Scientist: Which surface does this nanobody cover on its target, a DUF721 domain-containing protein from a Candidatus Saccharibacteria bacterium?

The target is: MSSSLADLLANRDFEEPAEMLAIKKFVHDAYQSEVEVQIRDSEIIVTTPSAALANTLRLKLPQLRKAAETEKKIVLRIR

The starting binder is: DVQLQASGGGSVQAGGSLRLSCVASQNISRFNELGWYRQVPGSQRERVALIYGELDFYAGSVEGRFTISRDNAKNSIYLQMNNLKPEDSAVYYCRAKNSNDYWGQGTQVTVSS

Predicted structure:
Amino acid sequence: MSSSLADLLANRDFEEPAEMLAIKKFVHDAYQSEVEVQIRDSEIIVTTPSAALANTLRLKLPQLRKAAETEKKIVLRIR
Amino acid sequence: DVQLQASGGGSVQAGGSLRLSCVASQNISRFNELGWYRQVPGSQRERVALIYGELDFYAGSVEGRFTISRDNAKNSIYLQMNNLKPEDSAVYYCRAKNSNDYWGQGTQVTVSS
Repeated sequence: MSSSLADLLANRDFEEPAEMLAIKKFVHDAYQSEVEVQIRDSEIIVTTPSAALANTLRLKLPQLRKAAETEKKIVLRIR
Repeated sequence: DVQLQASGGGSVQAGGSLRLSCVASQNISRFNELGWYRQVPGSQRERVALIYGELDFYAGSVEGRFTISRDNAKNSIYLQMNNLKPEDSAVYYCRAKNSNDYWGQGTQVTVSS
């Protein structure tokens, strides 16, 4: 493993919070799609590649919160 | 507050198996995040396997070979390591987390070719 600054930043990204992993896995397993996730103090931002996926996830917010074991507000965005 | 005792490391030939154990001083059901990490001297500690709620996650380098599990009755977390490779050699640390973050003392795994 290289020890350059860019590599160190990439390694820190590899240690994603468990909530982020759970959300990504839920979406991947259910819809064969990838999302980006940002964990903030009071909310979790989930960025989808399409409006269709965003609309689908909006209907599944309770299941998504349960999968992430979170009480934070989930905010859906479209890339 | 919470003590984690890791064990089960040792030396094994490539292709072999080891089972790591981590015993907690408190009921592990209180933690929503249980994991195993490993570290080679001079490198950052890396996540190997994780239980989060009812989900398991693995690093790509160990997927299909390692299995994380828990036994709530024994307050224990396990890592079954099969088809071991020399690059799996490291100190392995268990972790238990809720609002607080607890680590075991580590157990050495050495895989010879």

Colleague: It covers a helical patch where alanines lie among longer, mostly charged side chains. Numbering each chain sequentially, with no antibody scheme, that means target A18, E19, L21, A22, K25 and A68, plus E16 and E69 in adjoining loops. Every structure and outcome here is a computed prediction, not a measurement.

Scientist: The first round makes Y52→L, L55→H and F57→L in the binder's CDR2. Y52 rests on target A18, E19, A22, A68 and E69 and hydrogen-bonds to A68's backbone. L55 and F57 both meet target A22 and K25, and F57 also meets L21. What happens?

Colleague: The set is predicted to diminish binding, with no reliable placement on the target. Losing two aromatic rings may leave the helix poorly covered. The start remains the working design, which changes only after a gain.

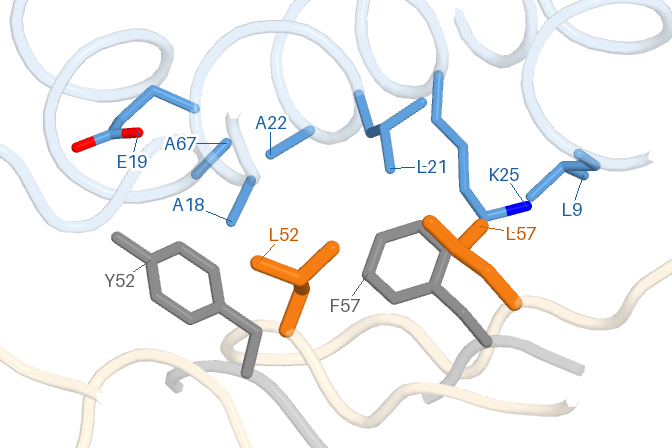
Binder edits Y52→L and F57→L near target A18, L21, A22 and K25, with old side chains gray, new ones orange and target residues blue. Only one of the repeated predictions is pictured each time, with dashes for its possible hydrogen bonds; some don't hold up in repeat predictions, and the text doesn't count them.

Scientist: What about A59→D in CDR2? The alanine has no lasting contact with the target.

Colleague: It gives a predicted loss, and the binder's placement becomes uncertain. The contacts don't explain why.

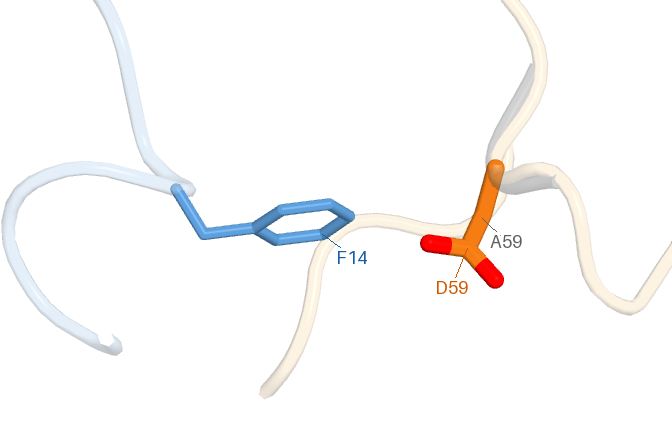
A59→D, overlaid on the working design's pose, near target F14.

Scientist: Next come L50→K and L55→Y. Binder L50, also in CDR2, grazes target A18 and L21, while L55 lies against A22 and K25.

Colleague: Together they are predicted to diminish binding. No dependable complex emerges. Lysine's charge may sit badly beside nonpolar residues, though the tyrosine could contribute.

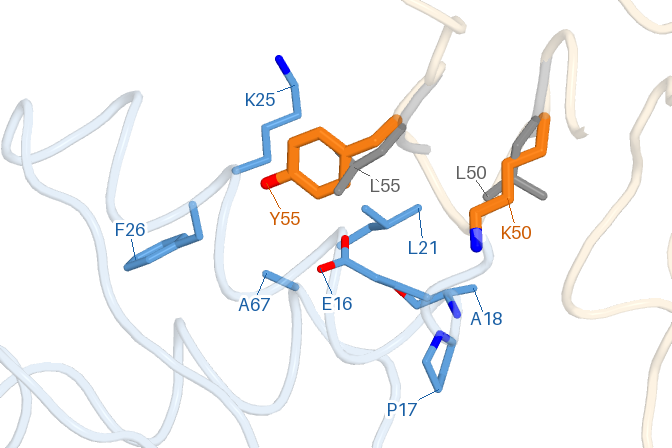
L50→K and L55→Y, overlaid on the working design's pose, near target A18, L21, K25 and F26.

Scientist: And N32→R in CDR1, where the asparagine just brushes target E69?

Colleague: Predicted binding is essentially unchanged, so the edit isn't kept. Arginine also only brushes E69, suggesting that the opposite charges never pair firmly.

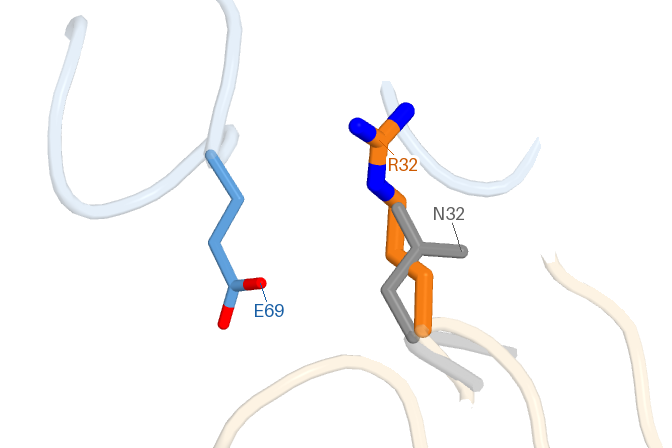
N32→R beside target E69.

Scientist: How does L50→H fare alone, given the leucine's light contact with target A18 and L21?

Colleague: It is a predicted loss, without a trustworthy pose. A polar ring probably suits this nonpolar spot less well than leucine.

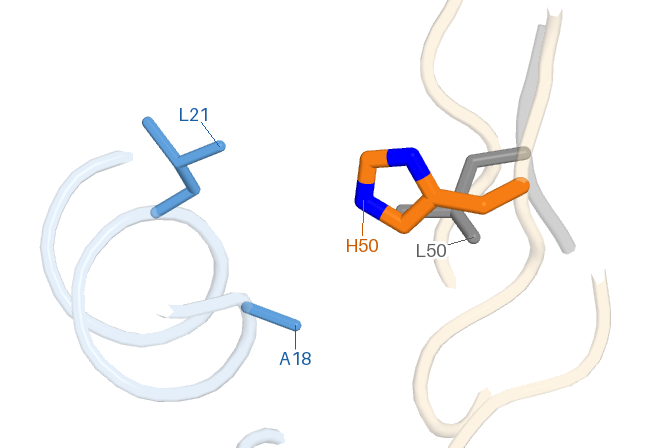
L50→H beside target A18 and L21.

Scientist: Now N32→R joins Y52→D and F57→W. N32 borders target E69, Y52 covers the alanine patch of A18, A22 and A68, and F57 meets L21, A22 and K25.

Colleague: That is predicted to diminish binding, leaving the docking unclear. The arginine was neutral alone, so suspicion falls on aspartate near target E19 and E69, or on tryptophan's bulk.

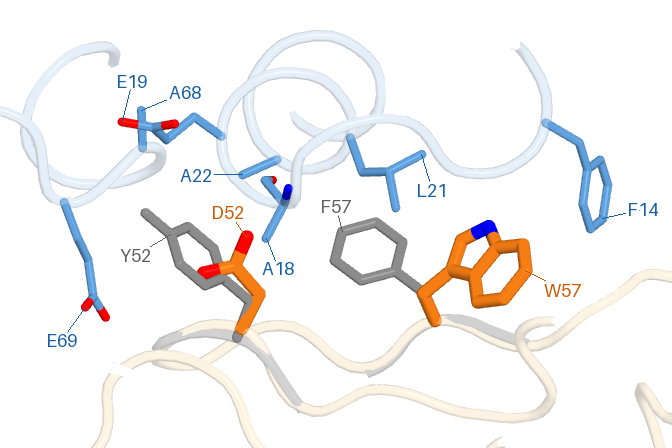
Y52→D and F57→W, overlaid on the working design's pose, near target E19, L21, A22 and E69.

Scientist: Suppose Y52→D comes with G53→H and F57→M. The two old rings cover the alanine patch and neighboring helix surface, and G53 skims target E69.

Colleague: The result is a predicted loss, with no settled pose. Trading aromatic packing for an acid among glutamates is a plausible cause, but the edits can't be separated.

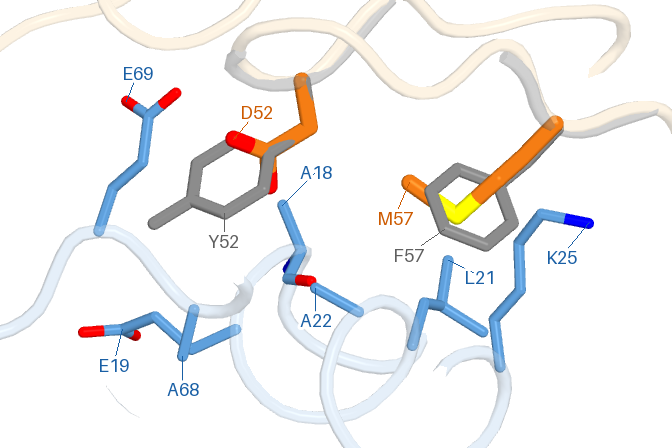
Y52→D and F57→M, overlaid on the working design's pose, near target E19, A22, K25 and E69.

Scientist: What of Y52→F? The tyrosine covers the alanine patch and hydrogen-bonds to the backbone of target A68.

Colleague: It is predicted to boost binding and enters the working design. F52 loses the hydrogen bond but rests on the same five target residues. Perhaps that bond doesn't repay the cost of taking the hydroxyl out of water.

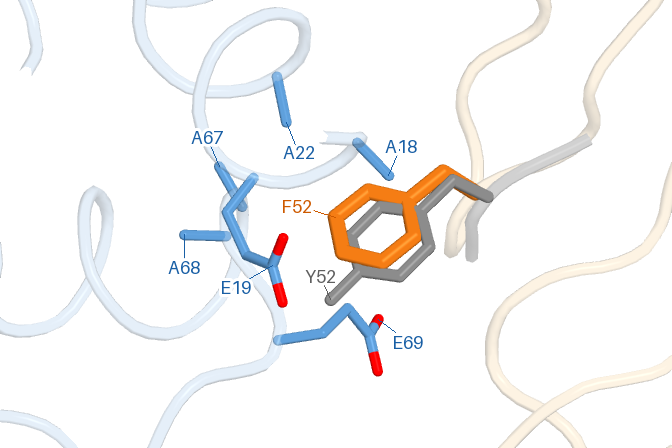
Y52→F among target A18, E19, A22, A68 and E69.

Scientist: From there, take G53→Y and F57→I. The glycine skims target E69, and the phenylalanine lies by L21 and K25.

Colleague: A large predicted loss follows, and the binder can't be placed reliably. Tyrosine may crowd the loop, or branched isoleucine may fit the helix less well than a flat ring.

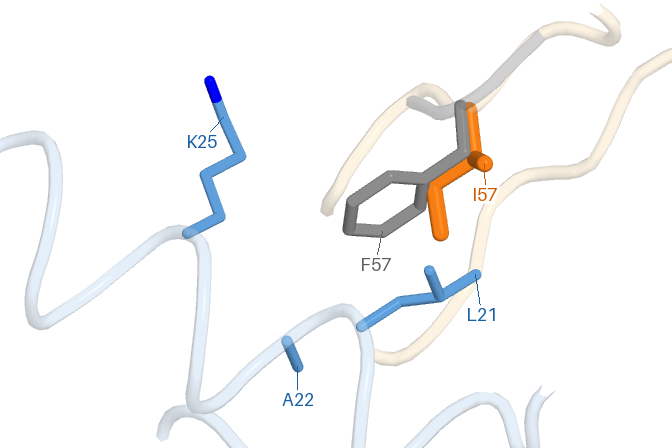
F57→I, overlaid on the working design's pose, near target L21, A22 and K25.

Scientist: This round pairs F52→Y with D101→S. F52 sits on the alanine patch, while D101 in CDR3 makes no consistent contact.

Colleague: The pair is predicted to diminish binding. Tyrosine regains its bond to target A68, and S101 stays unengaged. That fits the earlier preference for phenylalanine, although the serine could matter indirectly.

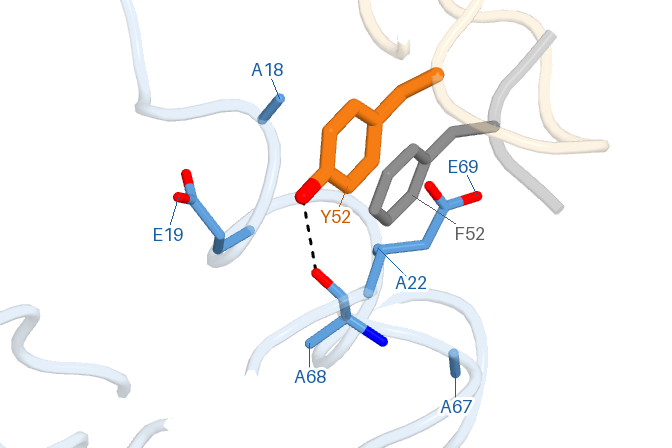
F52→Y among target A18, A22 and A68.

Scientist: And F52→Y with G53→R, changing both the ring on the patch and the glycine bordering target E69?

Colleague: Here the predicted loss is large, with no convincing pose. The hydroxyl probably costs something, and arginine may fit the loop poorly despite the nearby acid.

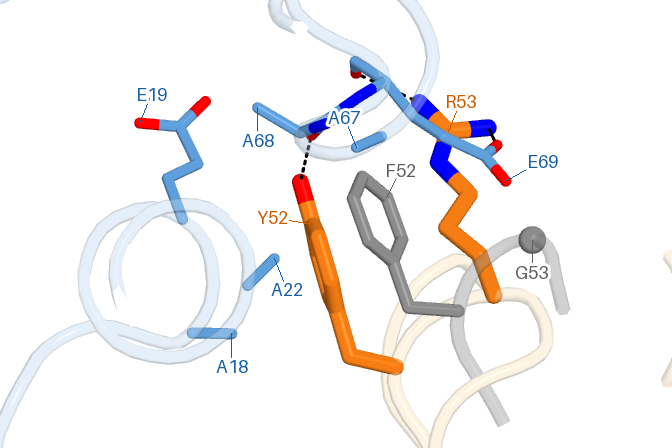
F52→Y and G53→R near target A22, A68 and E69.

Scientist: Next are L50→G, G53→S and R95→F. In the working design, L50 rests on target A18, G53 skims E69, and CDR3's R95 forms a salt bridge with target E15.

Colleague: They are predicted to diminish binding sharply. The pose is unresolved, but glycine can't supply leucine's packing and phenylalanine can't form a salt bridge, so either could be responsible.

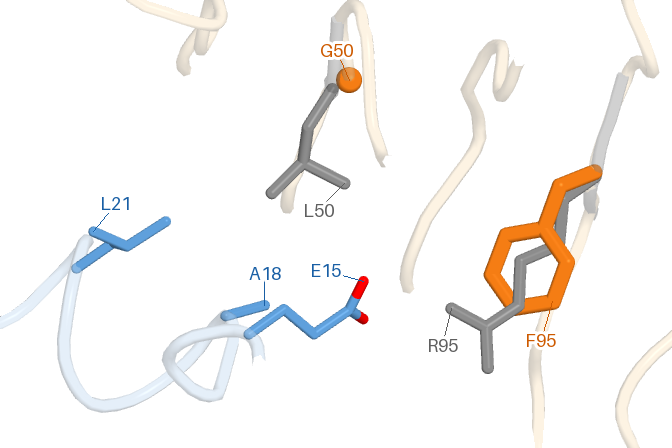
L50→G and R95→F, overlaid on the working design's pose, near target E15, A18 and L21.

Scientist: What about N32→K with D56→T? N32 brushes target E69, and D56 in CDR2 has no regular partner on the target.

Colleague: That is a predicted gain, and both edits carry forward. K32 hydrogen-bonds to E69's backbone, while T56 remains unengaged. Since arginine at 32 made no difference, this bond may matter more than charge alone. Removing an acid from a binder facing glutamates could also help.

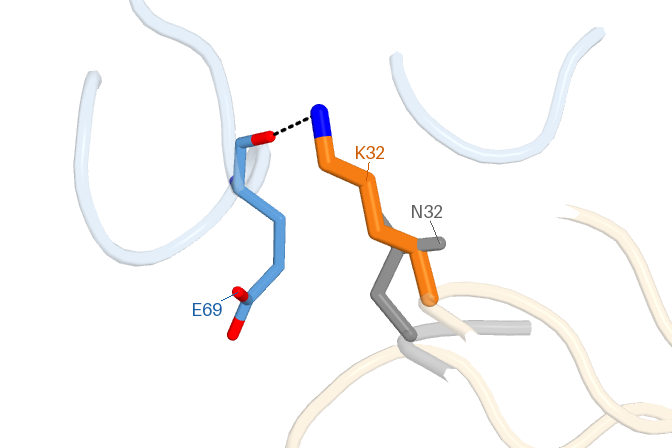
N32→K beside target E69.

Scientist: Then come K32→S, F52→Y and K97→Q. K32 holds target E69's backbone, F52 covers the patch, and K97 in CDR3 has no stable contact.

Colleague: The predicted loss is large, and the placement is doubtful. Serine is probably too short to keep lysine's bond, and the less favored tyrosine returns. Their separate shares are unknown.

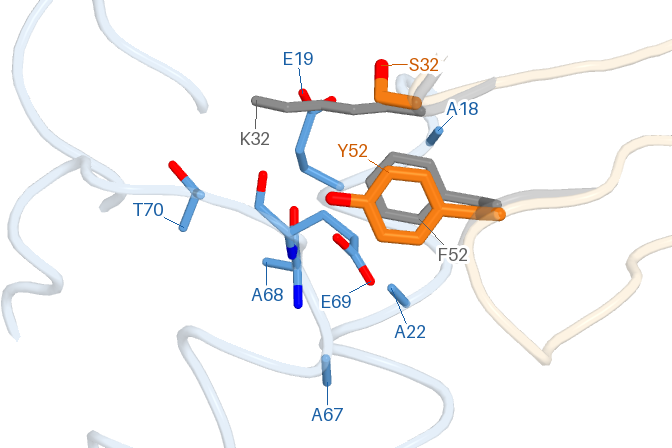
K32→S and F52→Y, overlaid on the working design's pose, near target A22, A68 and E69.

Scientist: How about G53→N, E54→K and L55→W? Binder G53 and E54 only graze target E69, and L55 lies against A22 and K25.

Colleague: They are predicted to boost binding greatly, and all three join the working design. N53 hydrogen-bonds to the backbones of target K66 and A67 and leans on E69. W55 keeps A22 and K25 and adds F26 and A67, while K54 has no persistent contact. Tryptophan spanning both helices and asparagine securing a helix end likely help, though this round can't divide the credit.

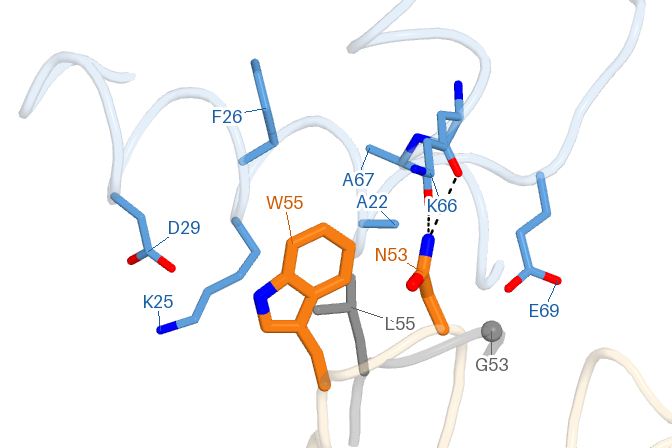
G53→N and L55→W near target A22, K25, F26, K66, A67 and E69.

Scientist: Now F52→M alone. The ring contacts target A18, E19, A22, A68 and E69.

Colleague: It brings a large predicted loss. Methionine keeps all but E69, which binder K32 now leans on. So modest a contact change hardly explains the result, but a flexible chain may cover the alanines less snugly than a rigid ring.

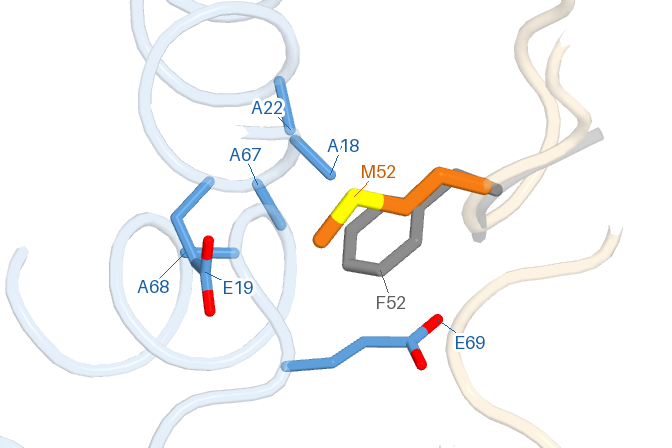
F52→M among target A18, E19, A22, A68 and E69.

Scientist: And F52→W, replacing the same ring on the same patch?

Colleague: That is predicted to diminish binding steeply, with no credible pose. Tryptophan is probably too large, so the site seems to select for size as well as aromatic character.

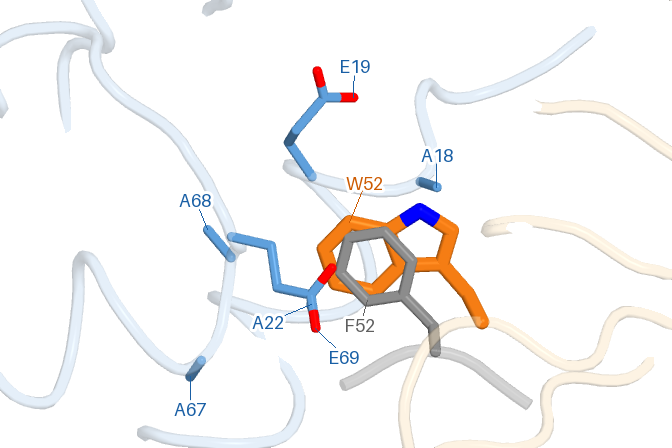
F52→W among target A18, A22 and A68.

Scientist: What does W55→L do? The tryptophan touches target A22, K25, F26 and A67.

Colleague: It produces a large predicted loss, and leucine retains only K25. This single reversal shows that W55 matters in the working design, probably by reaching both helices. It doesn't tell us what N53 or K54 adds.

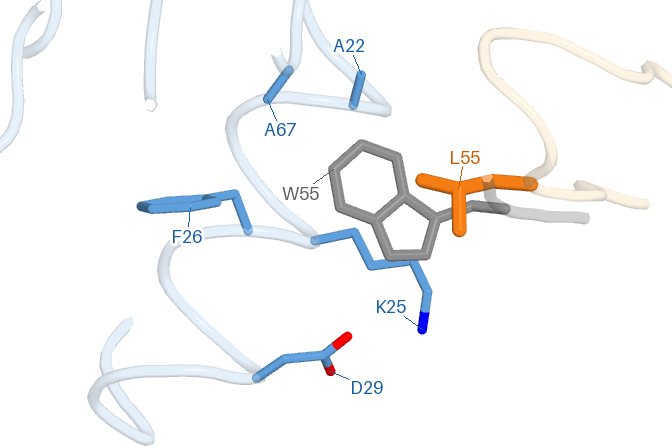
W55→L near target A22, K25, F26 and A67.

Scientist: Consider L50→Y, F52→W and N53→T. L50 rests on target A18, F52 covers the patch, and N53 bonds to the K66 and A67 backbones and touches E69.

Colleague: The combination is predicted to diminish binding greatly, with no clear docking. Tryptophan at 52 was damaging alone and may suffice. Crowding at 50 or lost bonds at 53 could add to it.

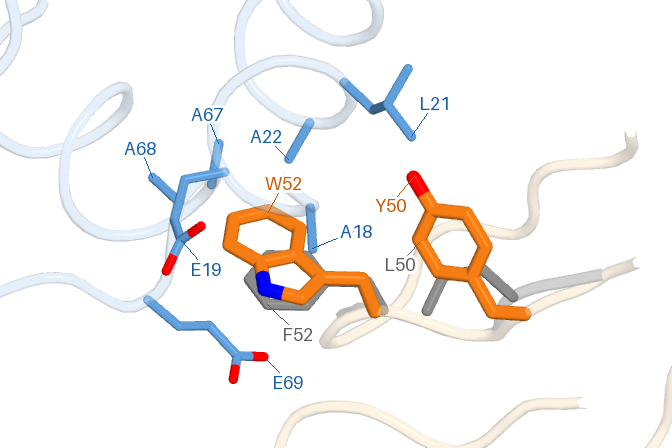
L50→Y and F52→W, overlaid on the working design's pose, near target A18, L21, A22 and A68.

Scientist: Which design comes out best overall?

Colleague: The one carrying N32→K, Y52→F, G53→N, E54→K, L55→W and D56→T. It shows a large predicted gain over the start, with a confidently modelled interface.

Its sequence is: DVQLQASGGGSVQAGGSLRLSCVASQNISRFKELGWYRQVPGSQRERVALIFNKWTFYAGSVEGRFTISRDNAKNSIYLQMNNLKPEDSAVYYCRAKNSNDYWGQGTQVTVSS

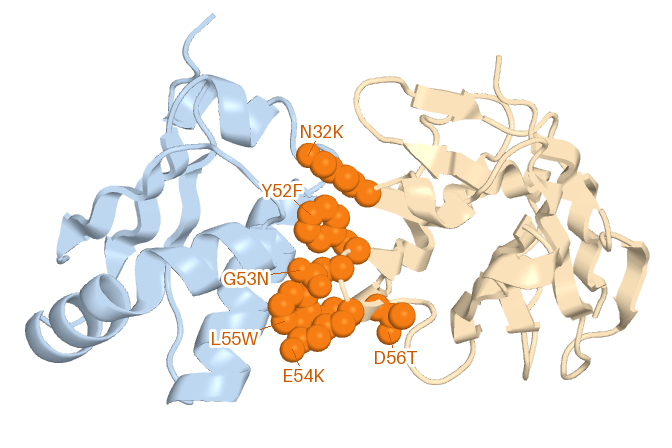
The final complex, with the target pale blue, the binder pale orange and side chains that differ from the start as orange spheres.

Scientist: So what does this target want from a binder?

Colleague: The predictions favor a closely fitted aromatic core in CDR2. The clearest preferences are phenylalanine at 52, over target A18, A22 and A68, and tryptophan at 55, reaching F26 and A67. Nonpolar L50 against target A18 and F57 against L21 and K25 flank them, although F57 is never edited alone.

Around that core, the favored design places polar side chains, whose individual contributions are less certain. Binder K32 and N53 bond to the target backbone at E69 and at K66 and A67, respectively. Binder R95 and framework R47 form salt bridges with target E15, framework Y37 hydrogen-bonds to it, and R47 also holds E16's backbone.

The predictions argue against tyrosine, methionine or tryptophan at 52, leucine at 55, histidine at 50 and aspartate at 59. They also caution against assuming that an extra hydrogen bond or a nearby opposite charge will help, since fit appears to count for more on this surface.